Mutating an antibody Fv against PBS lyase

The target was PBS lyase from an unclassified Methanoculleus: MFIAALDHDEAPYRWGAAEALGRMRDERAVEPLIKRLHDDDWRVRLKAAWSLGQIGDPRALPHLRRLMKDRSEAVADMAGEAVRGIQTRMLRKRKED

The starting Fv, numbered sequentially along each chain, was: VH: QVQLQQPGAELVQPGTSVRLSCKASGYTFTEYDMHWVKQRPGQGLEWIGEIFLYDDDTNYNEKFKTKATLTVDKSSSTAYMQLSSLTSEDSAVYYCTRFNDLLMAFDYWGQGTLVTVSA VL: DIQMTQSPASLSASVGETVTITCRASGNIINFLAWYQQKQGKSPQLLVYNANNLADGVPSRFSGSESGTQYSLKINSLQPEDFGSYYCQHLFYPPFTFGSGTKLELK

Modelled complex:
């Protein structure tokens, strides 16, 4: 299962798992992906942020907002794009209600 | 209705500290982060910092990193900012304001506390 | 740090006029920009979020727009209650800096 691979010793396995979970949009991955926003490897953080944006669960919002101060500019930018993606989905839901 | 209640004024002496309060009501306090903003008389707005209600982590504007300390009391739905080593440059109105993650904006503001550092 | 350059610093206008206030961000903020109104002696109030979305209860004569890193607040057909100060703020990565403000005064 890709969720278990988020804890793999090798970073490429972790960021690959993060990307796969985002493509699947599996809501069960939200909390494990939030944990990966603190990963030592910048690409793991990048893919976790992207994937949380794809899943679109608002639980990620406060954590993605914190990631906007990430030392990697690419990660900070991705966190911003992920927040916008979640905003778009949540505001669309409000209109449908 | 959402309200952030702040005392109107504090008169303090140079070199002392003051703790400003911000009592929240009308919403679930722990669902929104709290920010603080300074405004000197006749001047613009300066962002001081934020406290995350999820885990009490803080993030400060570098300008205020040694001046301000943000805390919360979740049981009383109250946010606090302590200002240390007060000087005349600290005389200002201090606002608490609620951050709305969905809007990415400050949607509700306290009335502000006027801090006057007397000579 | 991202700086917000706001202009003009002050603006005199008559009731019924249309005015525009601008802010330019020193870097990309991907439209995480808010506009606030502050009347004399009062706290700021949110007018616009995400550069172009009106907050609840804000009259439709207010509108926000963006082009690249330049953001604008337009007030059509000014009303007496619109006079006061206006601030932009970016909400991308901290520090969340404000523009220097625009004081809108009755001519």
């Amino acid at each position: 299962m890709f969720i278990a691979a988020l804890d793999h010793d090798e970073a490429p396995y972790r960021w690959g798992a993060a990307e796969a979970l985002g493509r699947m949009r599996d809501e069960r991955a939200v909390e494990p992906l939030i944990k990966r926003l603190h990963d030592d490897d910048w690409r793991v953080r990048l893919k976790a942020a992207w994937s949380l944006g794809q899943i679109g669960d608002p639980r990620a919002l406060p954590h993605l907002r914190r990631l906007m101060k990430d030392r990697s500019e690419a990660v900070a930018d991705m966190a911003g794009e992920a927040v916008r993606g979640i905003q778009t989905r949540m505001l669309r839901k409000r209109k449908e209600d | 209705q959402v309200q952030l209640q702040q005392p109107g004024a504090e008169l303090v002496q140079p070199g002392t500290s003051v703790r400003l309060s911000c009592k929240a009501s009308g919403y679930t306090f722990t669902e929104y982060d709290m920010h603080w903003v300074k405004q000197r008389p006749g001047q613009g707005l300066e962002w001081i910092g934020e406290i995350f209600l999820y885990d009490d982590d803080t993030n400060y504007n570098e300008k205020f990193k040694t001046k301000a300390t943000l805390t919360v009391d979740k049981s009383s739905s109250t946010a606090y900012m302590q200002l240390s080593s007060l000087t005349s440059e600290d005389s200002a109105v201090y606002y608490c304001t609620r951050f709305n993650d969905l809007l990415m904006a400050f949607d509700y503001w306290g009335q502000g506390t006027l801090v006057t550092v007397s000579a | 740090d991202i700086q917000m350059t706001q202009s003009p610093a002050s603006l005199s206008a008559s009731v019924g006029e249309t005015v525009t206030i601008t802010c330019r961000a020193s870097g990309n903020i991907i439209n995480f920009l808010a506009w606030y109104q502050q009347k004399q002696g009062k706290s700021p109030q949110l007018l616009v979020y995400n550069a172009n979305n009106l907050a609840d209860g804000v009259p439709s004569r207010f509108s926000g727009s963006e082009s690249g890193t330049q953001y604008s607040l337009k007030i059509n057909s000014l009303q007496p209650e619109d006079f006061g100060s206006y601030y932009c703020q970016h909400l991308f990565y901290p520090p969340f800096t404000f523009g220097s403000g625009t004081k809108l005064e009755l001519k």

All structures and outcomes here were predicted computationally, and none was tested at the bench.

Light-chain N50I sharply decreased predicted affinity. This CDR-L2 asparagine had hydrogen-bonded to target Q87, which an isoleucine side chain cannot do. Losing that bond may have mattered, but the variant could not be placed reliably on the target. The starting Fv remained the current lead.

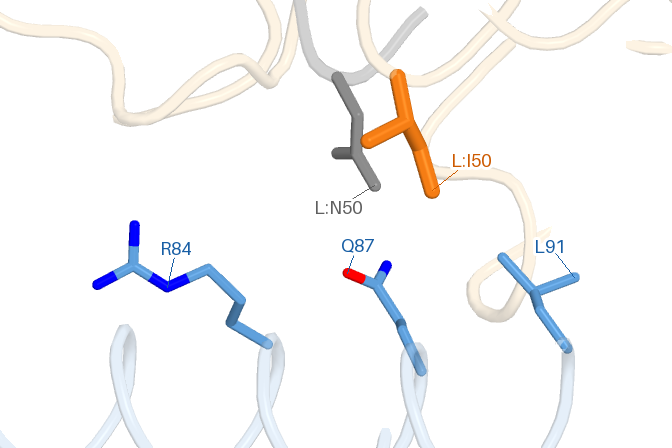
Light-chain N50I, with the old side chain in gray, the new one in orange, and target R84, Q87 and L91 in blue. Throughout, dashed lines are the polar contacts of just the one model drawn; only those that persist from model to model count as bonds in the text.

Heavy-chain F52H left predicted affinity about the same and was not kept. In CDR-H2, the phenylalanine had rested against target R65 and R66, whereas histidine engaged only R66, adding a hydrogen bond. Heavy-chain D33 gained a salt bridge to target R66 while light-chain packing on target G80 and R84 was reduced, so gains and losses may have cancelled.

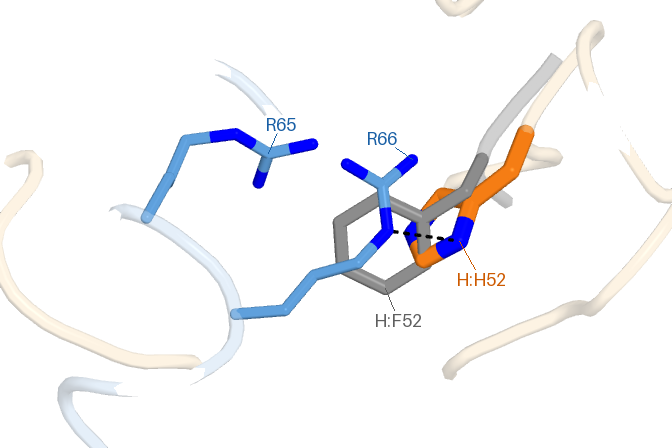
Heavy-chain F52H beside target R65 and R66.

Light-chain L91A was computed to be neutral. The CDR-L3 leucine had only grazed target M68, and alanine made no lasting contact, so there was probably little to lose. The current lead kept its leucine.

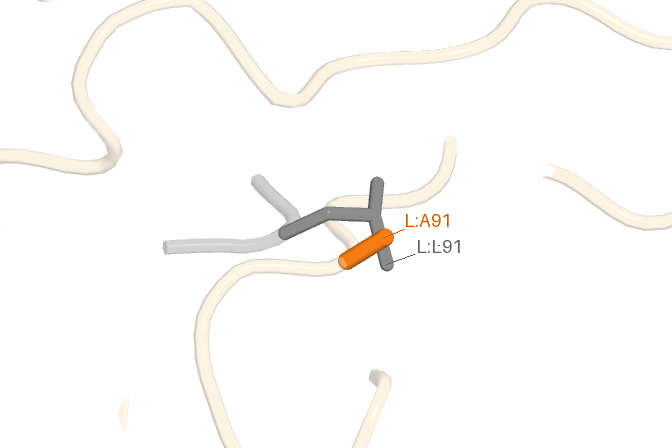
Light-chain L91A, with no target residue near enough to show.

Heavy-chain D33L/E50G with light-chain Y93R was computed to be strongly unfavorable. Both acids had formed salt bridges with target R65, and the tyrosine had lain against target M68. No dependable binding mode emerged. Stripping the arginine of these partners was a plausible cause, though the mutations were not tested separately.

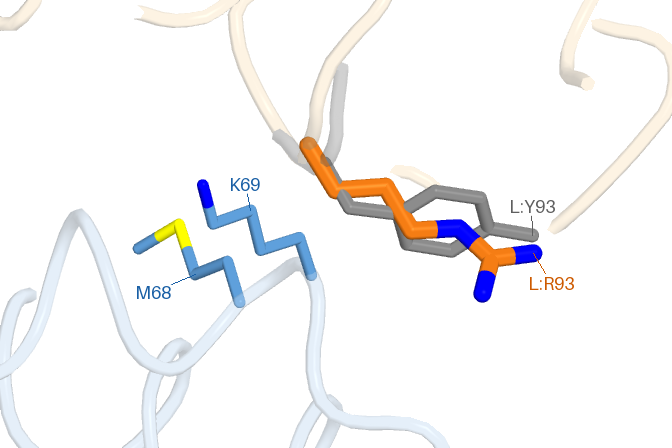
Light-chain Y93R near target M68 and K69, with the variant superimposed on the current lead's pose.

With light-chain F92S, predicted affinity was essentially unchanged, and the phenylalanine stayed. Its ring had packed against target M68, which serine only brushed, suggesting that this CDR-L3 contact contributed little.

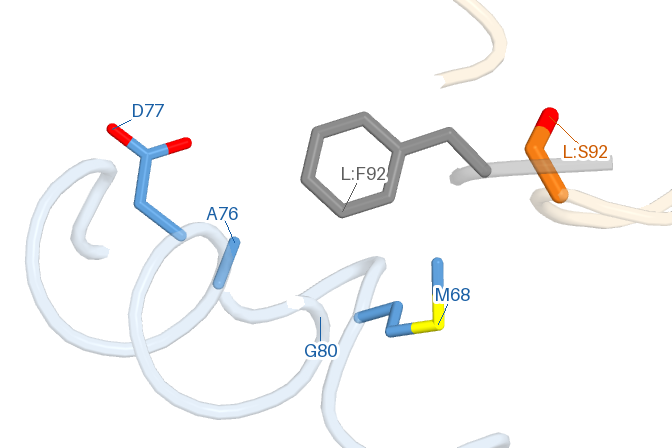
Light-chain F92S with target M68, A76, D77 and G80.

Heavy-chain D55W/F99Q/M104E greatly decreased predicted affinity. The aspartate had paired with target R66, the phenylalanine had leaned on target R65, and the methionine had sat among target R65, M68 and V83. The variant's placement was uncertain. Removing a salt bridge and putting polar groups against a largely nonpolar patch could both have been costly.

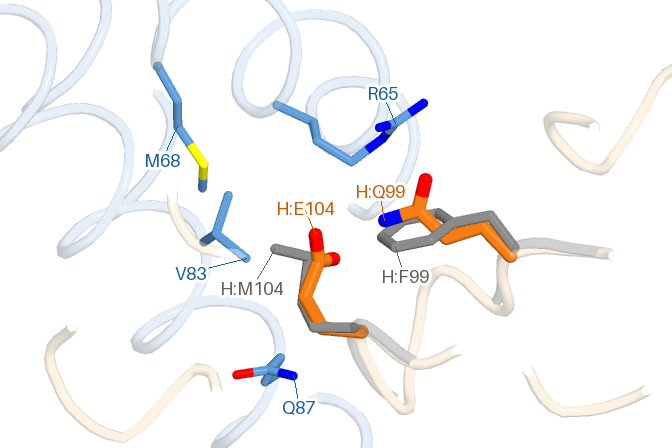
Heavy-chain F99Q/M104E near target R65, M68, V83 and Q87, with the variant overlaid on the current lead's pose.

Heavy-chain D101N increased predicted affinity, and this variant became the current lead. The CDR-H3 aspartate had touched target L61 and formed a salt bridge with R65. Asparagine kept the packing, extended it to target P62 and hydrogen-bonded to the arginine, while light-chain N50 gained a hydrogen bond to target R84. With heavy-chain D33 and E50 already serving target R65, a neutral amide may have been cheaper to bury than another charge.

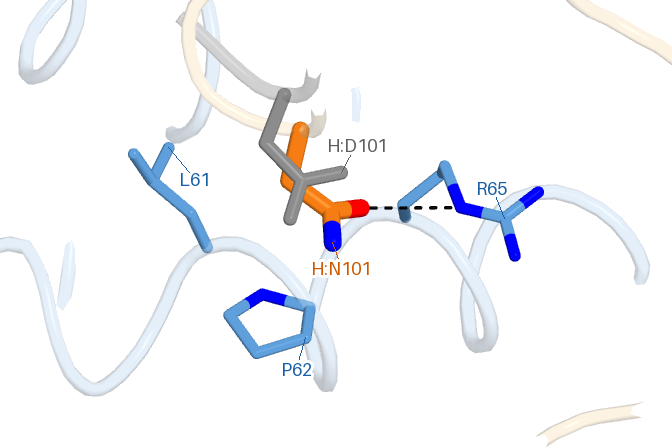
Heavy-chain D101N beside target L61, P62 and R65.

For heavy-chain N59H/L103E with light-chain Y93F, predicted affinity decreased steeply. Heavy-chain N59 had only skimmed target K69, and heavy-chain L103 target Q87 and R94. In the current lead, the tyrosine lay against target A76 and hydrogen-bonded to D77. Phenylalanine lacks its hydroxyl, but without a trustworthy structure of the variant, the loss could not be assigned.

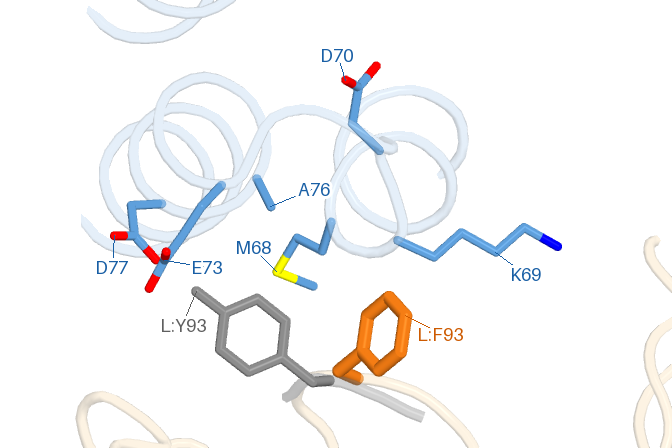
Light-chain Y93F near target M68, E73, A76 and D77.

Light-chain Y49K was computed to be highly unfavorable. This framework tyrosine had made marginal contact with target L91, and lysine found no stable partner, while light-chain F92 gained packing on target A76. These small changes did not explain so large a loss.

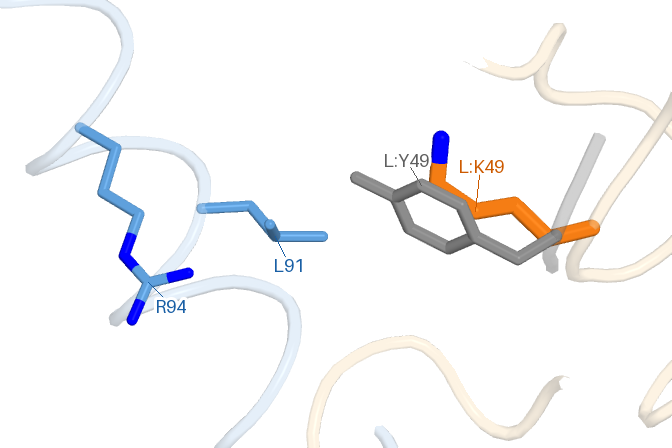
Light-chain Y49K with target L91 and R94.

Heavy-chain M104W decreased predicted affinity. Tryptophan retained the methionine's contacts with target R65, M68 and V83 and also reached L61, and light-chain N31 gained a backbone hydrogen bond to target R84. However, heavy-chain N101 lost its hydrogen bond to target R65, so the larger ring may have disturbed its CDR-H3 neighbor in this background.

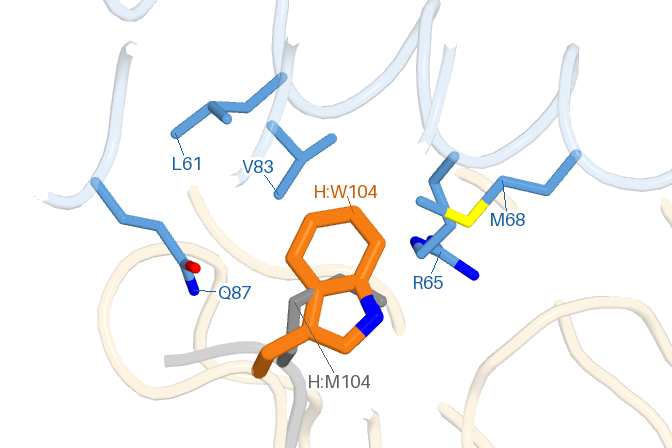
Heavy-chain M104W among target L61, R65, M68 and V83.

Light-chain Y49F/D56Y/Y93W brought a large decrease in predicted affinity. The phenylalanine settled against target L91, and light-chain position 56 still had no steady contact. Tryptophan gave up the hydrogen bond to target D77, bonded instead to the backbone of target M68, and covered target M68, E73 and A76. The broader packing offered no clear explanation for the loss.

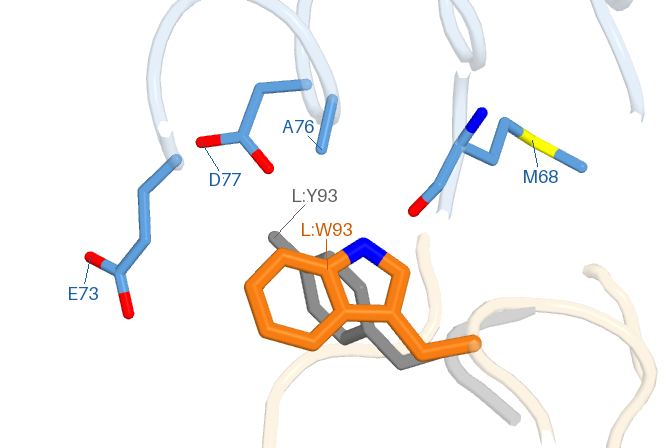
Light-chain Y93W with target M68, E73, A76 and D77.

Light-chain Y93K was computed to be favorable and joined heavy-chain D101N in the current lead. Lysine kept the contact with target A76 but not the hydrogen bond to D77. A positive charge may have suited the acidic neighborhood of target E73 and D77, although no salt bridge appeared at this stage. The earlier arginine here had come with other mutations and so did not test that idea.

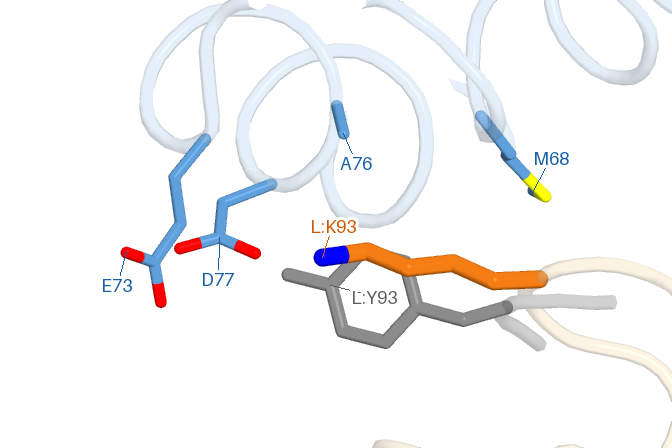
Light-chain Y93K with target M68, E73, A76 and D77.

Heavy-chain M104W, made in this new background, left predicted affinity about level and was not adopted. Tryptophan again added target L61 to the methionine's contacts. Heavy-chain D57 gained a salt bridge to target R66, while heavy-chain L102 lost packing on target Q87. This time heavy-chain N101 lost no hydrogen bond, which may account for the milder result.

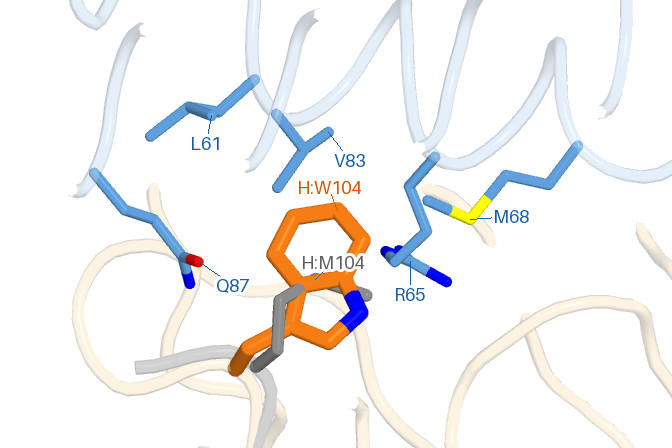
Heavy-chain M104W beside target L61, R65, M68 and V83.

Heavy-chain Y54E/M104W with light-chain N50I increased predicted affinity, and the variant became the current lead. Heavy-chain position 54 traded packing on target H63 for a salt bridge with R66, and tryptophan again reached target L61. Isoleucine packed against target Q87, which the asparagine by then scarcely contacted. Heavy-chain D57 also paired with target R66, light-chain Y49 hydrogen-bonded to target R94, and light-chain N53 met target L91. Against that, heavy-chain N101 and L102 lost their hydrogen bonds to target R65 and Q87. No single mutation could be credited, but substitutions that had been unfavorable or neutral alone were evidently tolerated in this setting.

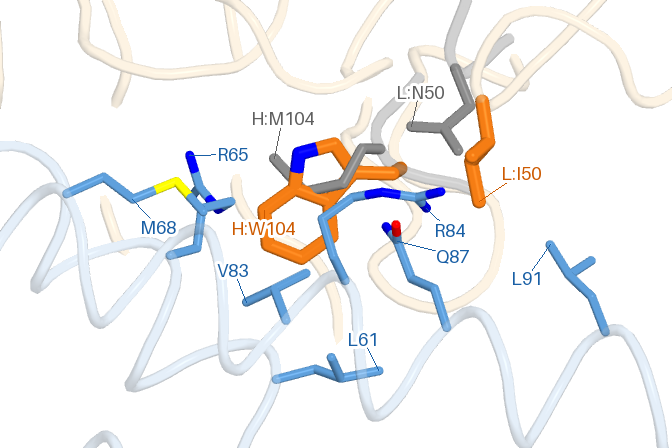
Heavy-chain M104W and light-chain N50I with target L61, R65, M68, V83, R84, Q87 and L91.

Light-chain I50H was computed to be unfavorable. Histidine stayed against target Q87 and added a hydrogen bond, and the heavy chain gained some packing, but light-chain Y49 and N53 lost their contacts with target R94 and L91. Those neighboring contacts may have been worth more than the new bond.

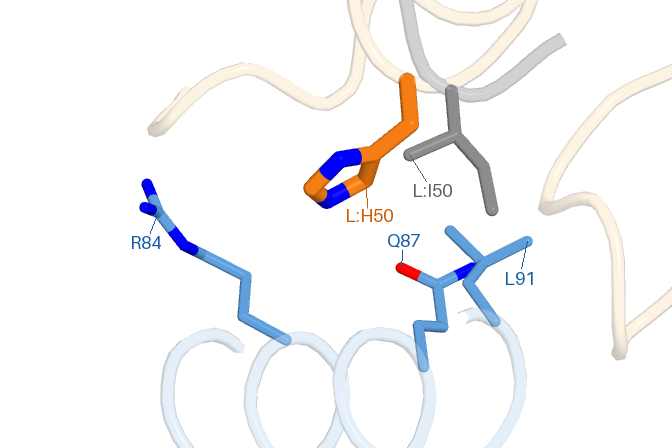
Light-chain I50H near target R84, Q87 and L91.

With heavy-chain D55E/W104Y and light-chain N53K, predicted affinity decreased greatly. The replaced residues had supplied a salt bridge to target R66, packing across target L61, R65, M68 and V83, and contact with target L91. Although the heavy-chain mutations preserved an acid and an aromatic ring, no convincing complex was predicted, and the cause remained unresolved.

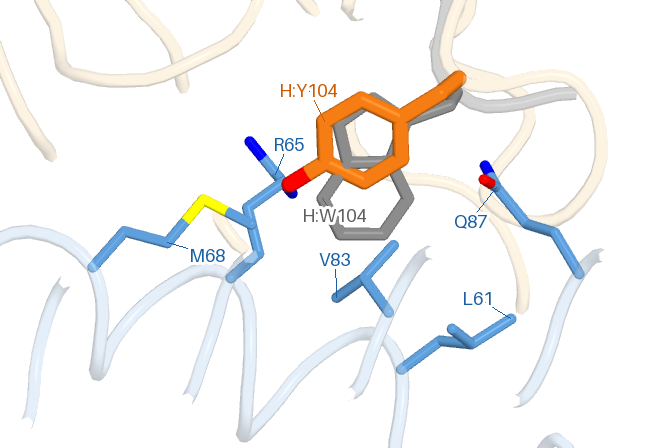
Heavy-chain W104Y among target L61, R65, M68 and V83.

The best design overall carried heavy-chain Y54E/D101N/M104W and light-chain N50I/Y93K. Its predicted affinity was far above that of the starting Fv, and its interface was modelled with confidence. Its sequence was: VH: QVQLQQPGAELVQPGTSVRLSCKASGYTFTEYDMHWVKQRPGQGLEWIGEIFLEDDDTNYNEKFKTKATLTVDKSSSTAYMQLSSLTSEDSAVYYCTRFNNLLWAFDYWGQGTLVTVSA VL: DIQMTQSPASLSASVGETVTITCRASGNIINFLAWYQQKQGKSPQLLVYIANNLADGVPSRFSGSESGTQYSLKINSLQPEDFGSYYCQHLFKPPFTFGSGTKLELK

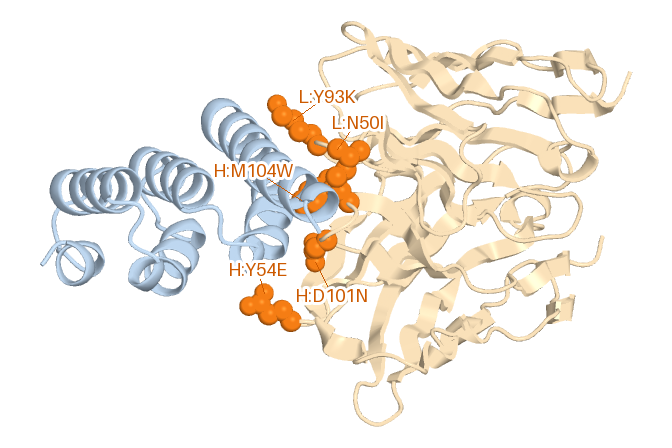
The final complex, with the target in pale blue, the Fv in pale orange and the mutated side chains as orange spheres.

Taken together, the predictions favored acids facing the target's adjacent arginines: heavy-chain D33 and E50 at target R65, and heavy-chain E54, D55 and D57 at target R66, with the rings of heavy-chain F99 and F52 alongside. At heavy-chain 101, beside target P62, a neutral amide was preferred to an acid. The patch around target M68 and V83 suited large hydrophobic side chains, namely methionine or tryptophan at heavy-chain 104 together with light-chain F32. Lysine was favored at light-chain 93, where it ultimately formed a salt bridge with target D77. Light-chain Y49, I50 and N53 held target R94, Q87 and L91, respectively, while light-chain 91 and 92 each tolerated a small side chain.

The predictions argued against lysine at light-chain 49, histidine at light-chain 50, and isoleucine there in the otherwise unchanged starting Fv. They also disfavored combinations that removed the acids around target R65 or put polar side chains at heavy-chain 99 and 104. Extra packing or a new hydrogen bond did not by itself ensure higher predicted affinity, and a mutation's effect could depend on the rest of the Fv.